Biochemist: The target is a NUDIX domain-containing protein from an Actinomycetota bacterium, possibly just one domain of it.

Target sequence: MEAGYEFQRREGAPEAGPGSGDGWVRTTDGRSYWGLFGAAGMLLRHVDETGVARYLLAQRSTRVHRGHGEWAVPGGAIDSHETPVEAALREFDEEMGPIPTGWTVRGIHKVDPLPGVWSYYTCCADVSERLDYDDTLSWESDAARWFTESELSEVELFAPFANVFPTLRAIFEN

Starting minibinder: SVYTITMTMPKTPEEALAKIRELRALHRESRRVPDPEERERRRKVINGAIEKLWEEYERLEAAQ

Predicted complex (target, then binder):
Amino acid sequence: MEAGYEFQRREGAPEAGPGSGDGWVRTTDGRSYWGLFGAAGMLLRHVDETGVARYLLAQRSTRVHRGHGEWAVPGGAIDSHETPVEAALREFDEEMGPIPTGWTVRGIHKVDPLPGVWSYYTCCADVSERLDYDDTLSWESDAARWFTESELSEVELFAPFANVFPTLRAIFEN
Amino acid sequence: SVYTITMTMPKTPEEALAKIRELRALHRESRRVPDPEERERRRKVINGAIEKLWEEYERLEAAQ
């Protein structure tokens, strides 16, 4: 059963309805956050028959401006009519390909670097299979890979993801 | 066969972002092309066009 919630249009956002969230939220001290209504990503986990968990990450393309070459959760800007899960699913489909079968949301993690203004949501979901995305990736990603937790220590992770991974792992356990 | 994308260059950052959205939808639709070689050809053309639009977006943003 998927968790349900509603996304409310924020002050200063584009008009209500199917409005694109593409754009920067910028602070006067020079910070920038992509997504007029915040951003969401999909962290998929698959646990195989022997109990080994693997997490799907995408390697950021040389064409993206931040985190070049680092591994991160696929995601992007939330559109004005979307919940975080809806945005994460749409962005996953656009960047990676079809979501694997049997997907079930285990929980949603939220960070608020700009409280009331901009939030990032990580949607944590279990899946029943692992798919290969190498031939369906959009331009944003150079590669996609399923990592065990020990393998995560062997690659360069996008720091905001690395910082919250212990919390994300705990979400899957409950 | 030859696969190309023809588009009017955007005049504003907002127009560039809108065209990128159209091309991302086209990329998703290209997955339905049955021939793997043609599918890959289309994916590369579409991603190349998206890349050019992001470059144009950045140019238009810097000019504001």
């Amino acid at each position: 059963m998927e968790a349900g919630y509603e996304f409310q249009r924020r002050e200063g956002a584009p008009e209500a309805g199917p409005g694109s969230g593409d754009g920067w939220v910028r602070t006067t001290d020079g910070r920038s956050y992509w997504g007029l209504f915040g951003a969401a990503g999909m962290l998929l986990r698959h646990v195989d028959e022997t109990g080994v968990a693997r997490y799907l990450l995408a390697q950021r393309s040389t064409r993206v401006h931040r985190g070049h070459g680092e591994w991160a959760v696929p995601g992007g800007a939330i559109d004005s009519h979307e919940t975080p899960v809806e945005a994460a699913l749409r962005e996953f489909d656009e960047e990676m390909g079809p979501i694997p079968t049997g997907w079930t949301v285990r929980g949603i993690h939220k960070v608020d670097p700009l409280p009331g203004v901009w939030s990032y949501y990580t949607c944590c979901a279990d899946v029943s299979e692992r798919l290969d995305y190498d031939d369906t990736l959009s331009w944003e990603s150079d590669a996609a890979r399923w990592f065990t937790e020990s393998e995560l220590s062997e690659v360069e992770l996008f720091a905001p993801f690395a910082n919250v991974f212990p919390t994300l792992r705990a979400i899957f356990e409950n | 066969s030859v696969y190309t994308i023809t588009m009017t260059m955007p005049k504003t950052p907002e127009e560039a972002l809108a065209k990128i959205r159209e091309l991302r939808a086209l990329h998703r639709e290209s997955r339905r092309v049955p021939d793997p070689e043609e599918r890959e050809r289309r994916r590369k053309v579409i991603n190349g066009a998206i890349e050019k639009l992001w470059e144009e977006y950045e140019r238009l943003e810097a000019a504001q």

What is the site like?

Structural biologist: It combines an acidic helical stretch, Glu91 to Glu95, with loops carrying Asp22, Asp79 and Trp139, and strand residues Trp24, Arg26 and Trp34. The binder meets it with two helices. All structures and binding changes here are computed, not measured.

Biochemist: The starting design is the current lead. Does changing its Glu61 to Arg improve affinity?

Structural biologist: No, predicted affinity drops. Glu61, in the second helix, forms a salt bridge with target Arg26. Arginine puts like charges together instead, which probably explains the loss.

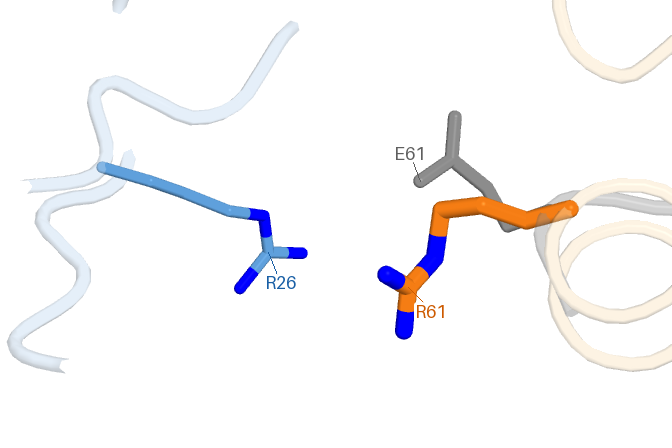
Glu61 to Arg beside target Arg26, with the old side chain gray, the new one orange and target residues blue. Throughout, dashed lines are the polar contacts of just the one model drawn; the text goes by what most predictions agree on, which may be fewer bonds.

Biochemist: How does Trp54 to Phe fare against the current lead?

Structural biologist: About equally in the predictions, so it isn't kept. The smaller ring still rests against target Trp34 and Trp139. The binder shifts, bringing its Tyr57 against target Trp24 and Trp34, which may compensate.

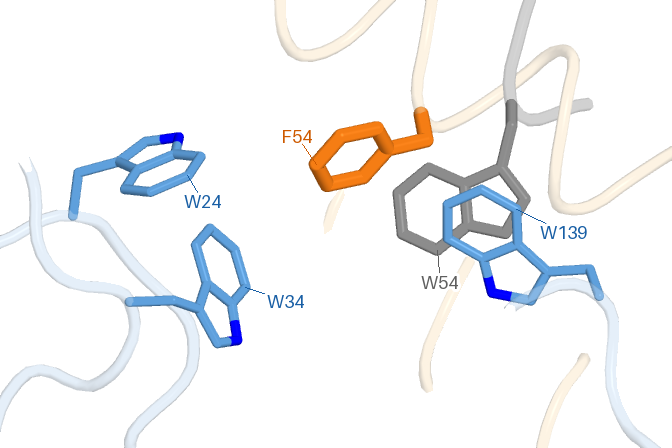
Trp54 to Phe, with target Trp24, Trp34 and Trp139.

Biochemist: Does Asn47 to Ala with Trp54 to Phe disrupt association?

Structural biologist: Yes, modelled association weakens. Asn47, in the second helix, hydrogen-bonds to the target backbone at Leu137 and Trp139 and lies against Ser138 and Trp139. Alanine only grazes Trp139, and the binder shifts, taking Phe54 off target Trp34. Since Phe54 alone is tolerated, I suspect the lost contact at 47.

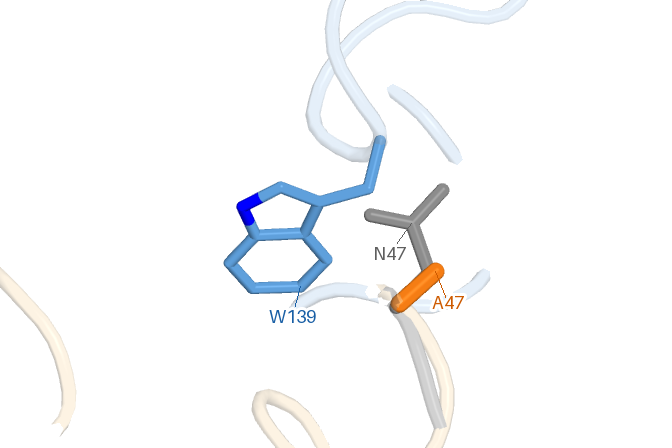
Asn47 to Ala near target Trp139, with the old binder laid onto the new pose.

Biochemist: Do Leu17 to Tyr and Tyr57 to Trp together raise affinity?

Structural biologist: No, predicted affinity falls sharply, and no reliable binding arrangement emerges. Leu17, in the first helix, sits against target Asp22 and Trp34, while Tyr57 brushes target Trp24 and Trp34. Either larger side chain might crowd that area.

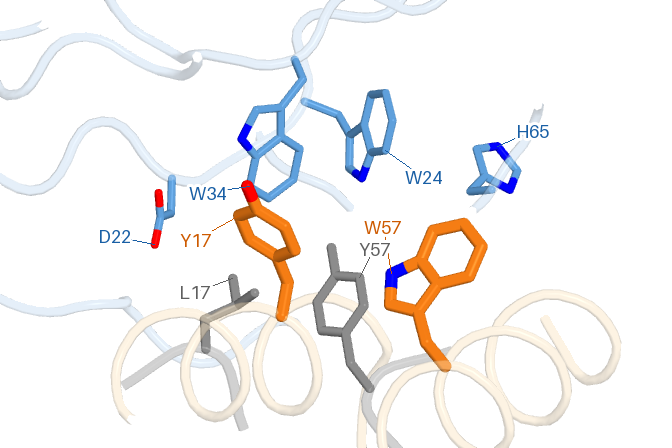
Leu17 to Tyr and Tyr57 to Trp, with target Asp22, Trp24, Trp34 and His65.

Biochemist: How does the variant with Arg41 to Gln and Ala62 to Glu compare?

Structural biologist: It is predicted to do about as well, and the current lead stays. Neither second-helix position makes lasting contact with the target, before or after.

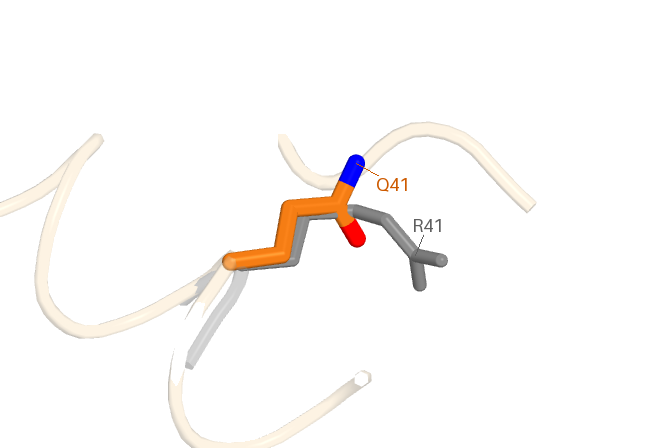
Arg41 to Gln, with no target residue close enough to draw.

Biochemist: Does Leu17 to Lys interfere with association?

Structural biologist: Yes, severely in the model, which cannot place the binder with confidence. Lysine might seem to suit target Asp22, but leucine also covers target Trp34. I infer that a compact hydrophobic side chain fits better there.

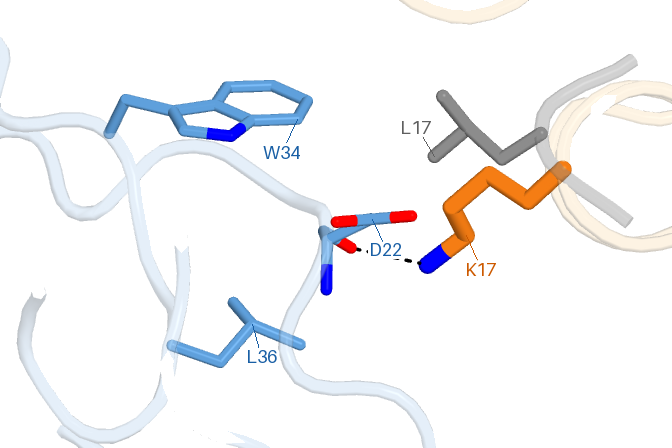
Leu17 to Lys, with target Asp22, Trp34 and Leu36.

Biochemist: Is affinity higher with Arg21 to Asn plus Arg31 to Trp?

Structural biologist: No, it is predicted to be far lower, with no dependable pose. Both arginines lie in the first helix. Arg21 forms salt bridges with target Asp22 and Asp79 and hydrogen-bonds to Ser20. Arg31 engages the side chain and backbone of target Asp93. Either loss could be responsible.

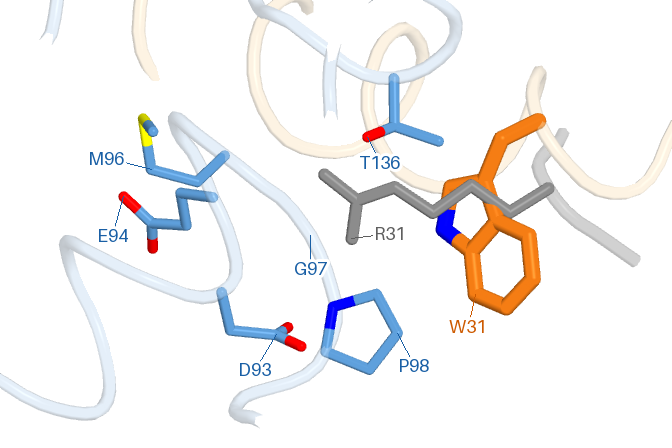
Arg31 to Trp, with target residues including Asp93, Gly97 and Thr136.

Biochemist: How does Arg21 to Asp with Trp54 to Tyr fare?

Structural biologist: Far worse computationally, without a convincing complex. Aspartate would face target Asp22 and Asp79 with their own charge. Repulsion is plausible, though tyrosine's polar hydroxyl near the target tryptophans may also contribute.

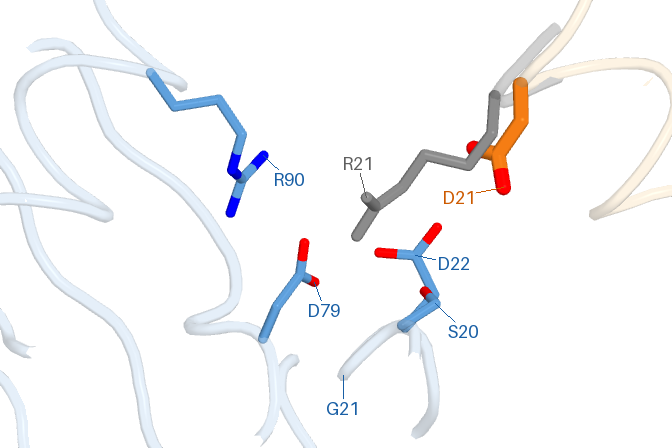
Arg21 to Asp, with target Ser20, Asp22, Asp79 and Arg90.

Biochemist: Does Arg21 to Ser disrupt association?

Structural biologist: Yes, predicted association suffers badly and the pose becomes uncertain. This substitution isolates position 21. Serine is short and neutral, so losing the salt bridges seems costly even without added repulsion.

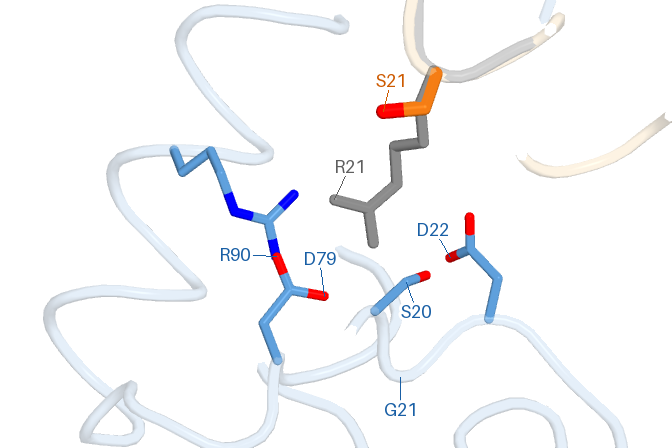
Arg21 to Ser, laid onto the earlier design's pose, with target Ser20, Asp22, Asp79 and Arg90.

Biochemist: Does Arg31 to Asn improve affinity?

Structural biologist: No, computed affinity declines. Asparagine still touches target Thr136 but loses Gly97, along with the salt bridge and backbone hydrogen bond to Asp93. It probably lacks the reach.

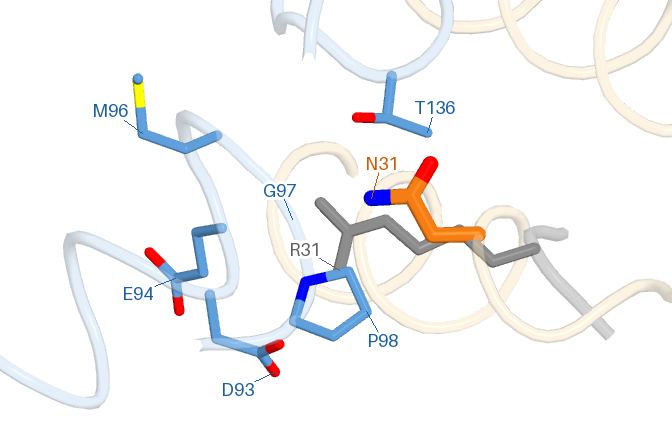
Arg31 to Asn, with target residues including Asp93, Gly97 and Thr136.

Biochemist: How does Arg21 to Tyr with Glu51 to Gln compare?

Structural biologist: It fares much worse in the predictions, and no trustworthy pose remains. Tyrosine cannot form salt bridges with the target aspartates, and glutamine gives up the one from second-helix Glu51 to target Arg63. Given the serine result, position 21 could suffice to explain this.

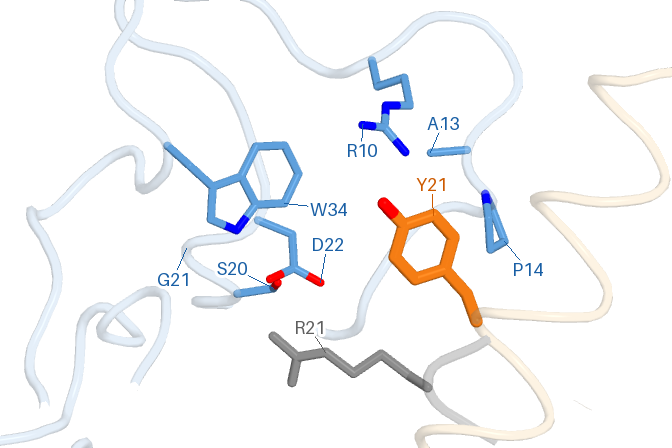
Arg21 to Tyr, with target residues including Ser20, Asp22 and Trp34.

Biochemist: Do His27 to Leu and Glu51 to Ser disturb association?

Structural biologist: No, modelled association is about unchanged, so the current lead stands. Leucine, in the first helix, keeps histidine's contact with target Ser138. Serine trades target Arg63 for packing and a hydrogen bond with Trp139. Binder Arg31 also loses its salt bridge to target Asp93, so neither bridge looks essential.

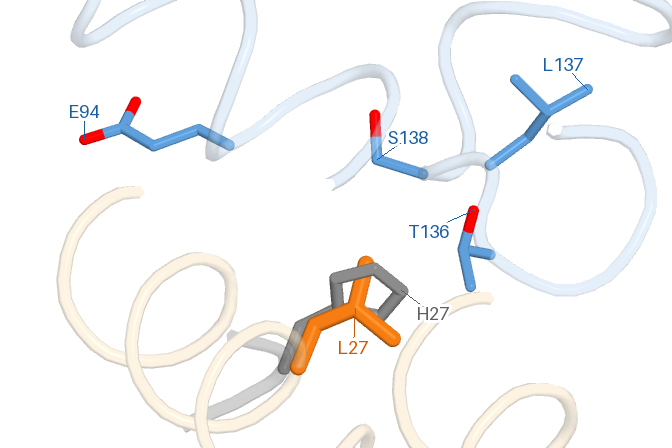
His27 to Leu, with target Glu94, Thr136, Leu137 and Ser138.

Biochemist: Does Arg21 to Asn by itself increase affinity?

Structural biologist: No, predicted affinity plunges, and the binder has no clear placement. Asparagine can hydrogen-bond but lacks arginine's length and charge, which the target aspartates appear to need. This alone could account for the earlier result with Trp31.

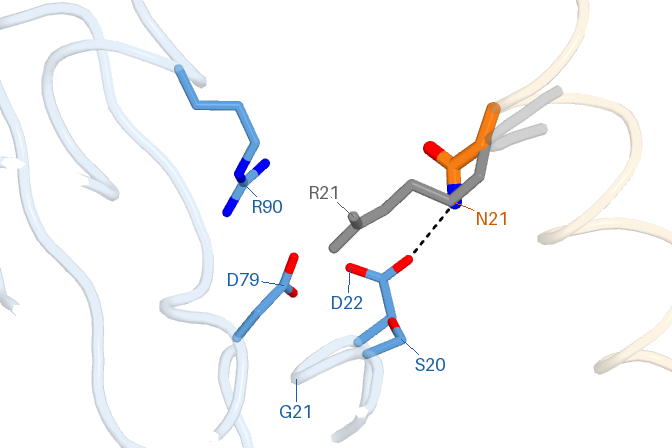
Arg21 to Asn, with target Ser20, Asp22, Asp79 and Arg90.

Biochemist: How does Arg21 to Lys with Arg43 to Asn do?

Structural biologist: Far worse in the model, again with no reliable pose. Lysine keeps the charge but lacks arginine's broad hydrogen-bonding group. However, Arg43 in the second helix bonds to the target backbone at Asp135 and Leu137, so lysine may not be the cause.

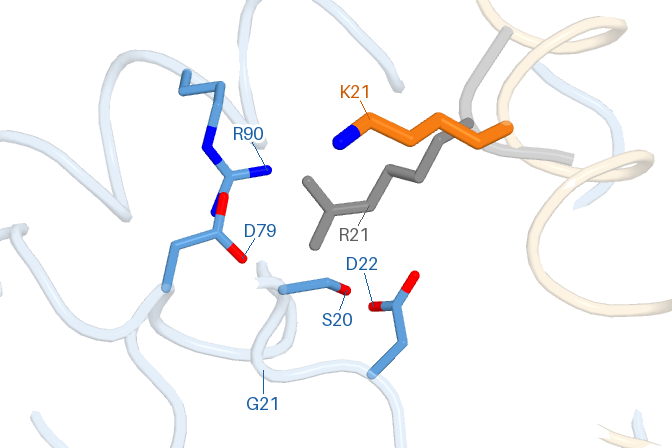
Arg21 to Lys, with target Ser20, Asp22, Asp79 and Arg90.

Biochemist: Does Glu29 to Ala with Asn47 to Phe disrupt association?

Structural biologist: No, predicted association strengthens, and this becomes the current lead. Position 29, in the first helix, has no lasting target contact either way. In a shifted pose, Phe47 lies against target Ser138 and Trp139. It loses asparagine's bond to Leu137, while its backbone hydrogen-bonds to Trp139. Aromatic packing may help, as may shedding a negative charge near an acidic site; the effects aren't separated.

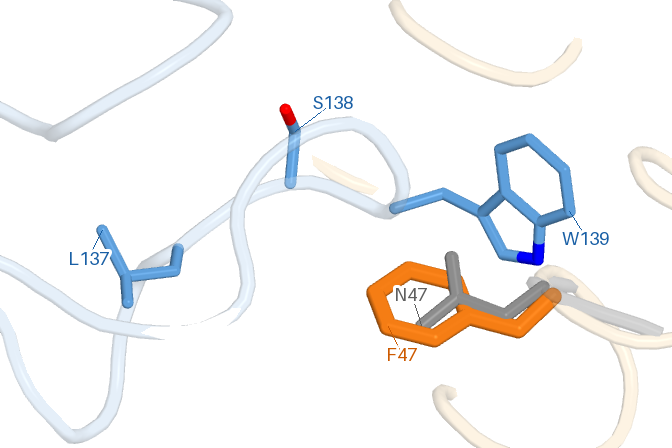
Asn47 to Phe, with target Leu137, Ser138 and Trp139 and the old binder laid onto the new pose.

Biochemist: On that background, does Glu14 to Gln improve affinity?

Structural biologist: Yes, computed affinity rises, making this the current lead. Neither side chain at this first-helix position holds a steady target contact, so contacts don't explain it. Less repulsion from nearby target Glu15 is possible.

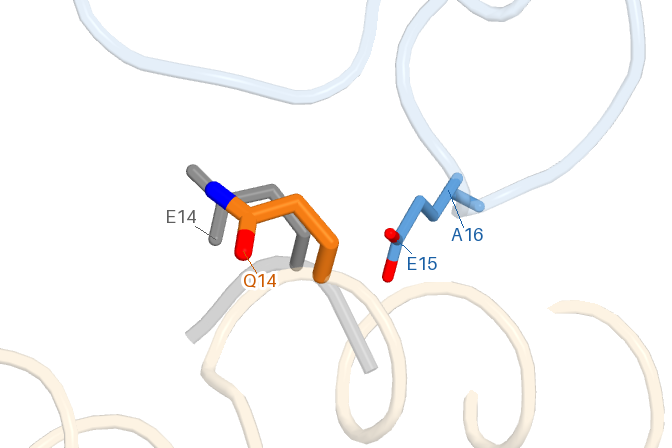
Glu14 to Gln, with target Glu15 and Ala16.

Biochemist: How does Arg28 to Val with Glu58 to Asp compare with the current lead?

Structural biologist: It is predicted to fare better, and both are carried forward. In the first helix, valine gives up arginine's salt bridge to target Asp93 and nestles against Glu94. Position 58, in the second helix, stays out of steady contact. Binder His27 loses target Ser138, and Phe47 loses its backbone hydrogen bond. The contacts don't readily explain the gain, and neither substitution can be credited alone.

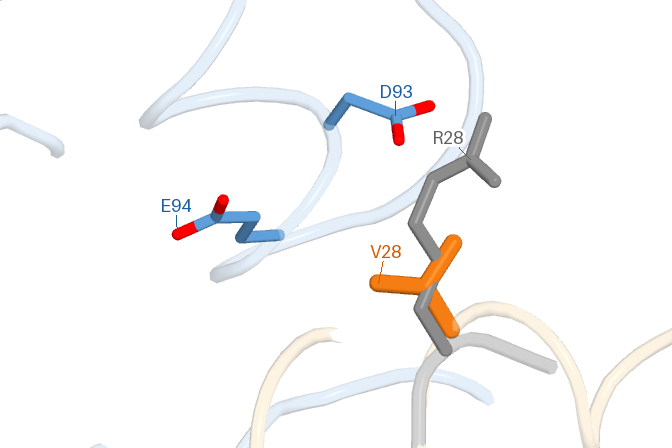
Arg28 to Val, with target Asp93 and Glu94.

Biochemist: Do Arg31 to Gln and Glu51 to Met disrupt association?

Structural biologist: Yes, modelled association weakens drastically, with no credible pose, so neither is kept. In the current lead, Arg31 hydrogen-bonds to the target backbone at Asp93, Glu94 and Thr136, and Glu51 rests on target Trp139. The earlier loss with Asn31 points toward position 31, but methionine could contribute.

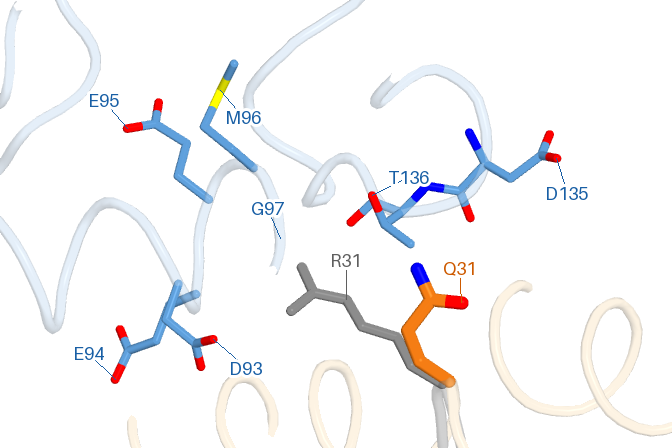
Arg31 to Gln, laid onto the earlier design's pose, with target residues including Asp93, Glu94 and Thr136.

Biochemist: Which design is best overall?

Structural biologist: The one combining Glu14 to Gln, Arg28 to Val, Glu29 to Ala, Asn47 to Phe and Glu58 to Asp. Its predicted binding is far better than the start's, with a confidently modelled interface.

Final sequence: SVYTITMTMPKTPQEALAKIRELRALHVASRRVPDPEERERRRKVIFGAIEKLWEEYDRLEAAQ

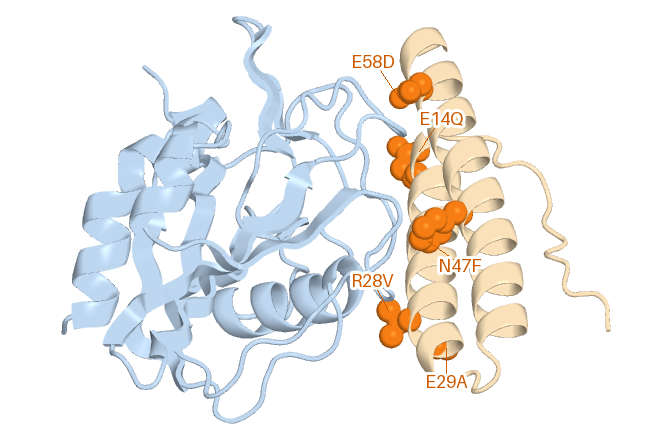
The final complex, with the target pale blue, the binder pale orange and side chains that differ from the start as orange spheres.

Biochemist: What does this target want from a binder?

Structural biologist: On the first helix, the predictions favor Arg21 between target Asp22 and Asp79, hydrophobic Leu17 against Trp34, and a long hydrogen-bond donor, Arg31, reaching the target backbone. Binder Arg24 pairs with target Glu91, Glu94 and Glu140, though no variant tests it. Neutral glutamine is preferred to glutamate at 14, and valine is accommodated at 28.

On the second helix, they favor covering target Trp139 with Phe47 and the untested Ile50, an aromatic ring at 54 against target Trp34 and Trp139, and acidic Glu61 opposite target Arg26. They argue against replacing Arg21, shortening Arg31, putting lysine at 17 or arginine at 61, and probably against shrinking position 47 to alanine.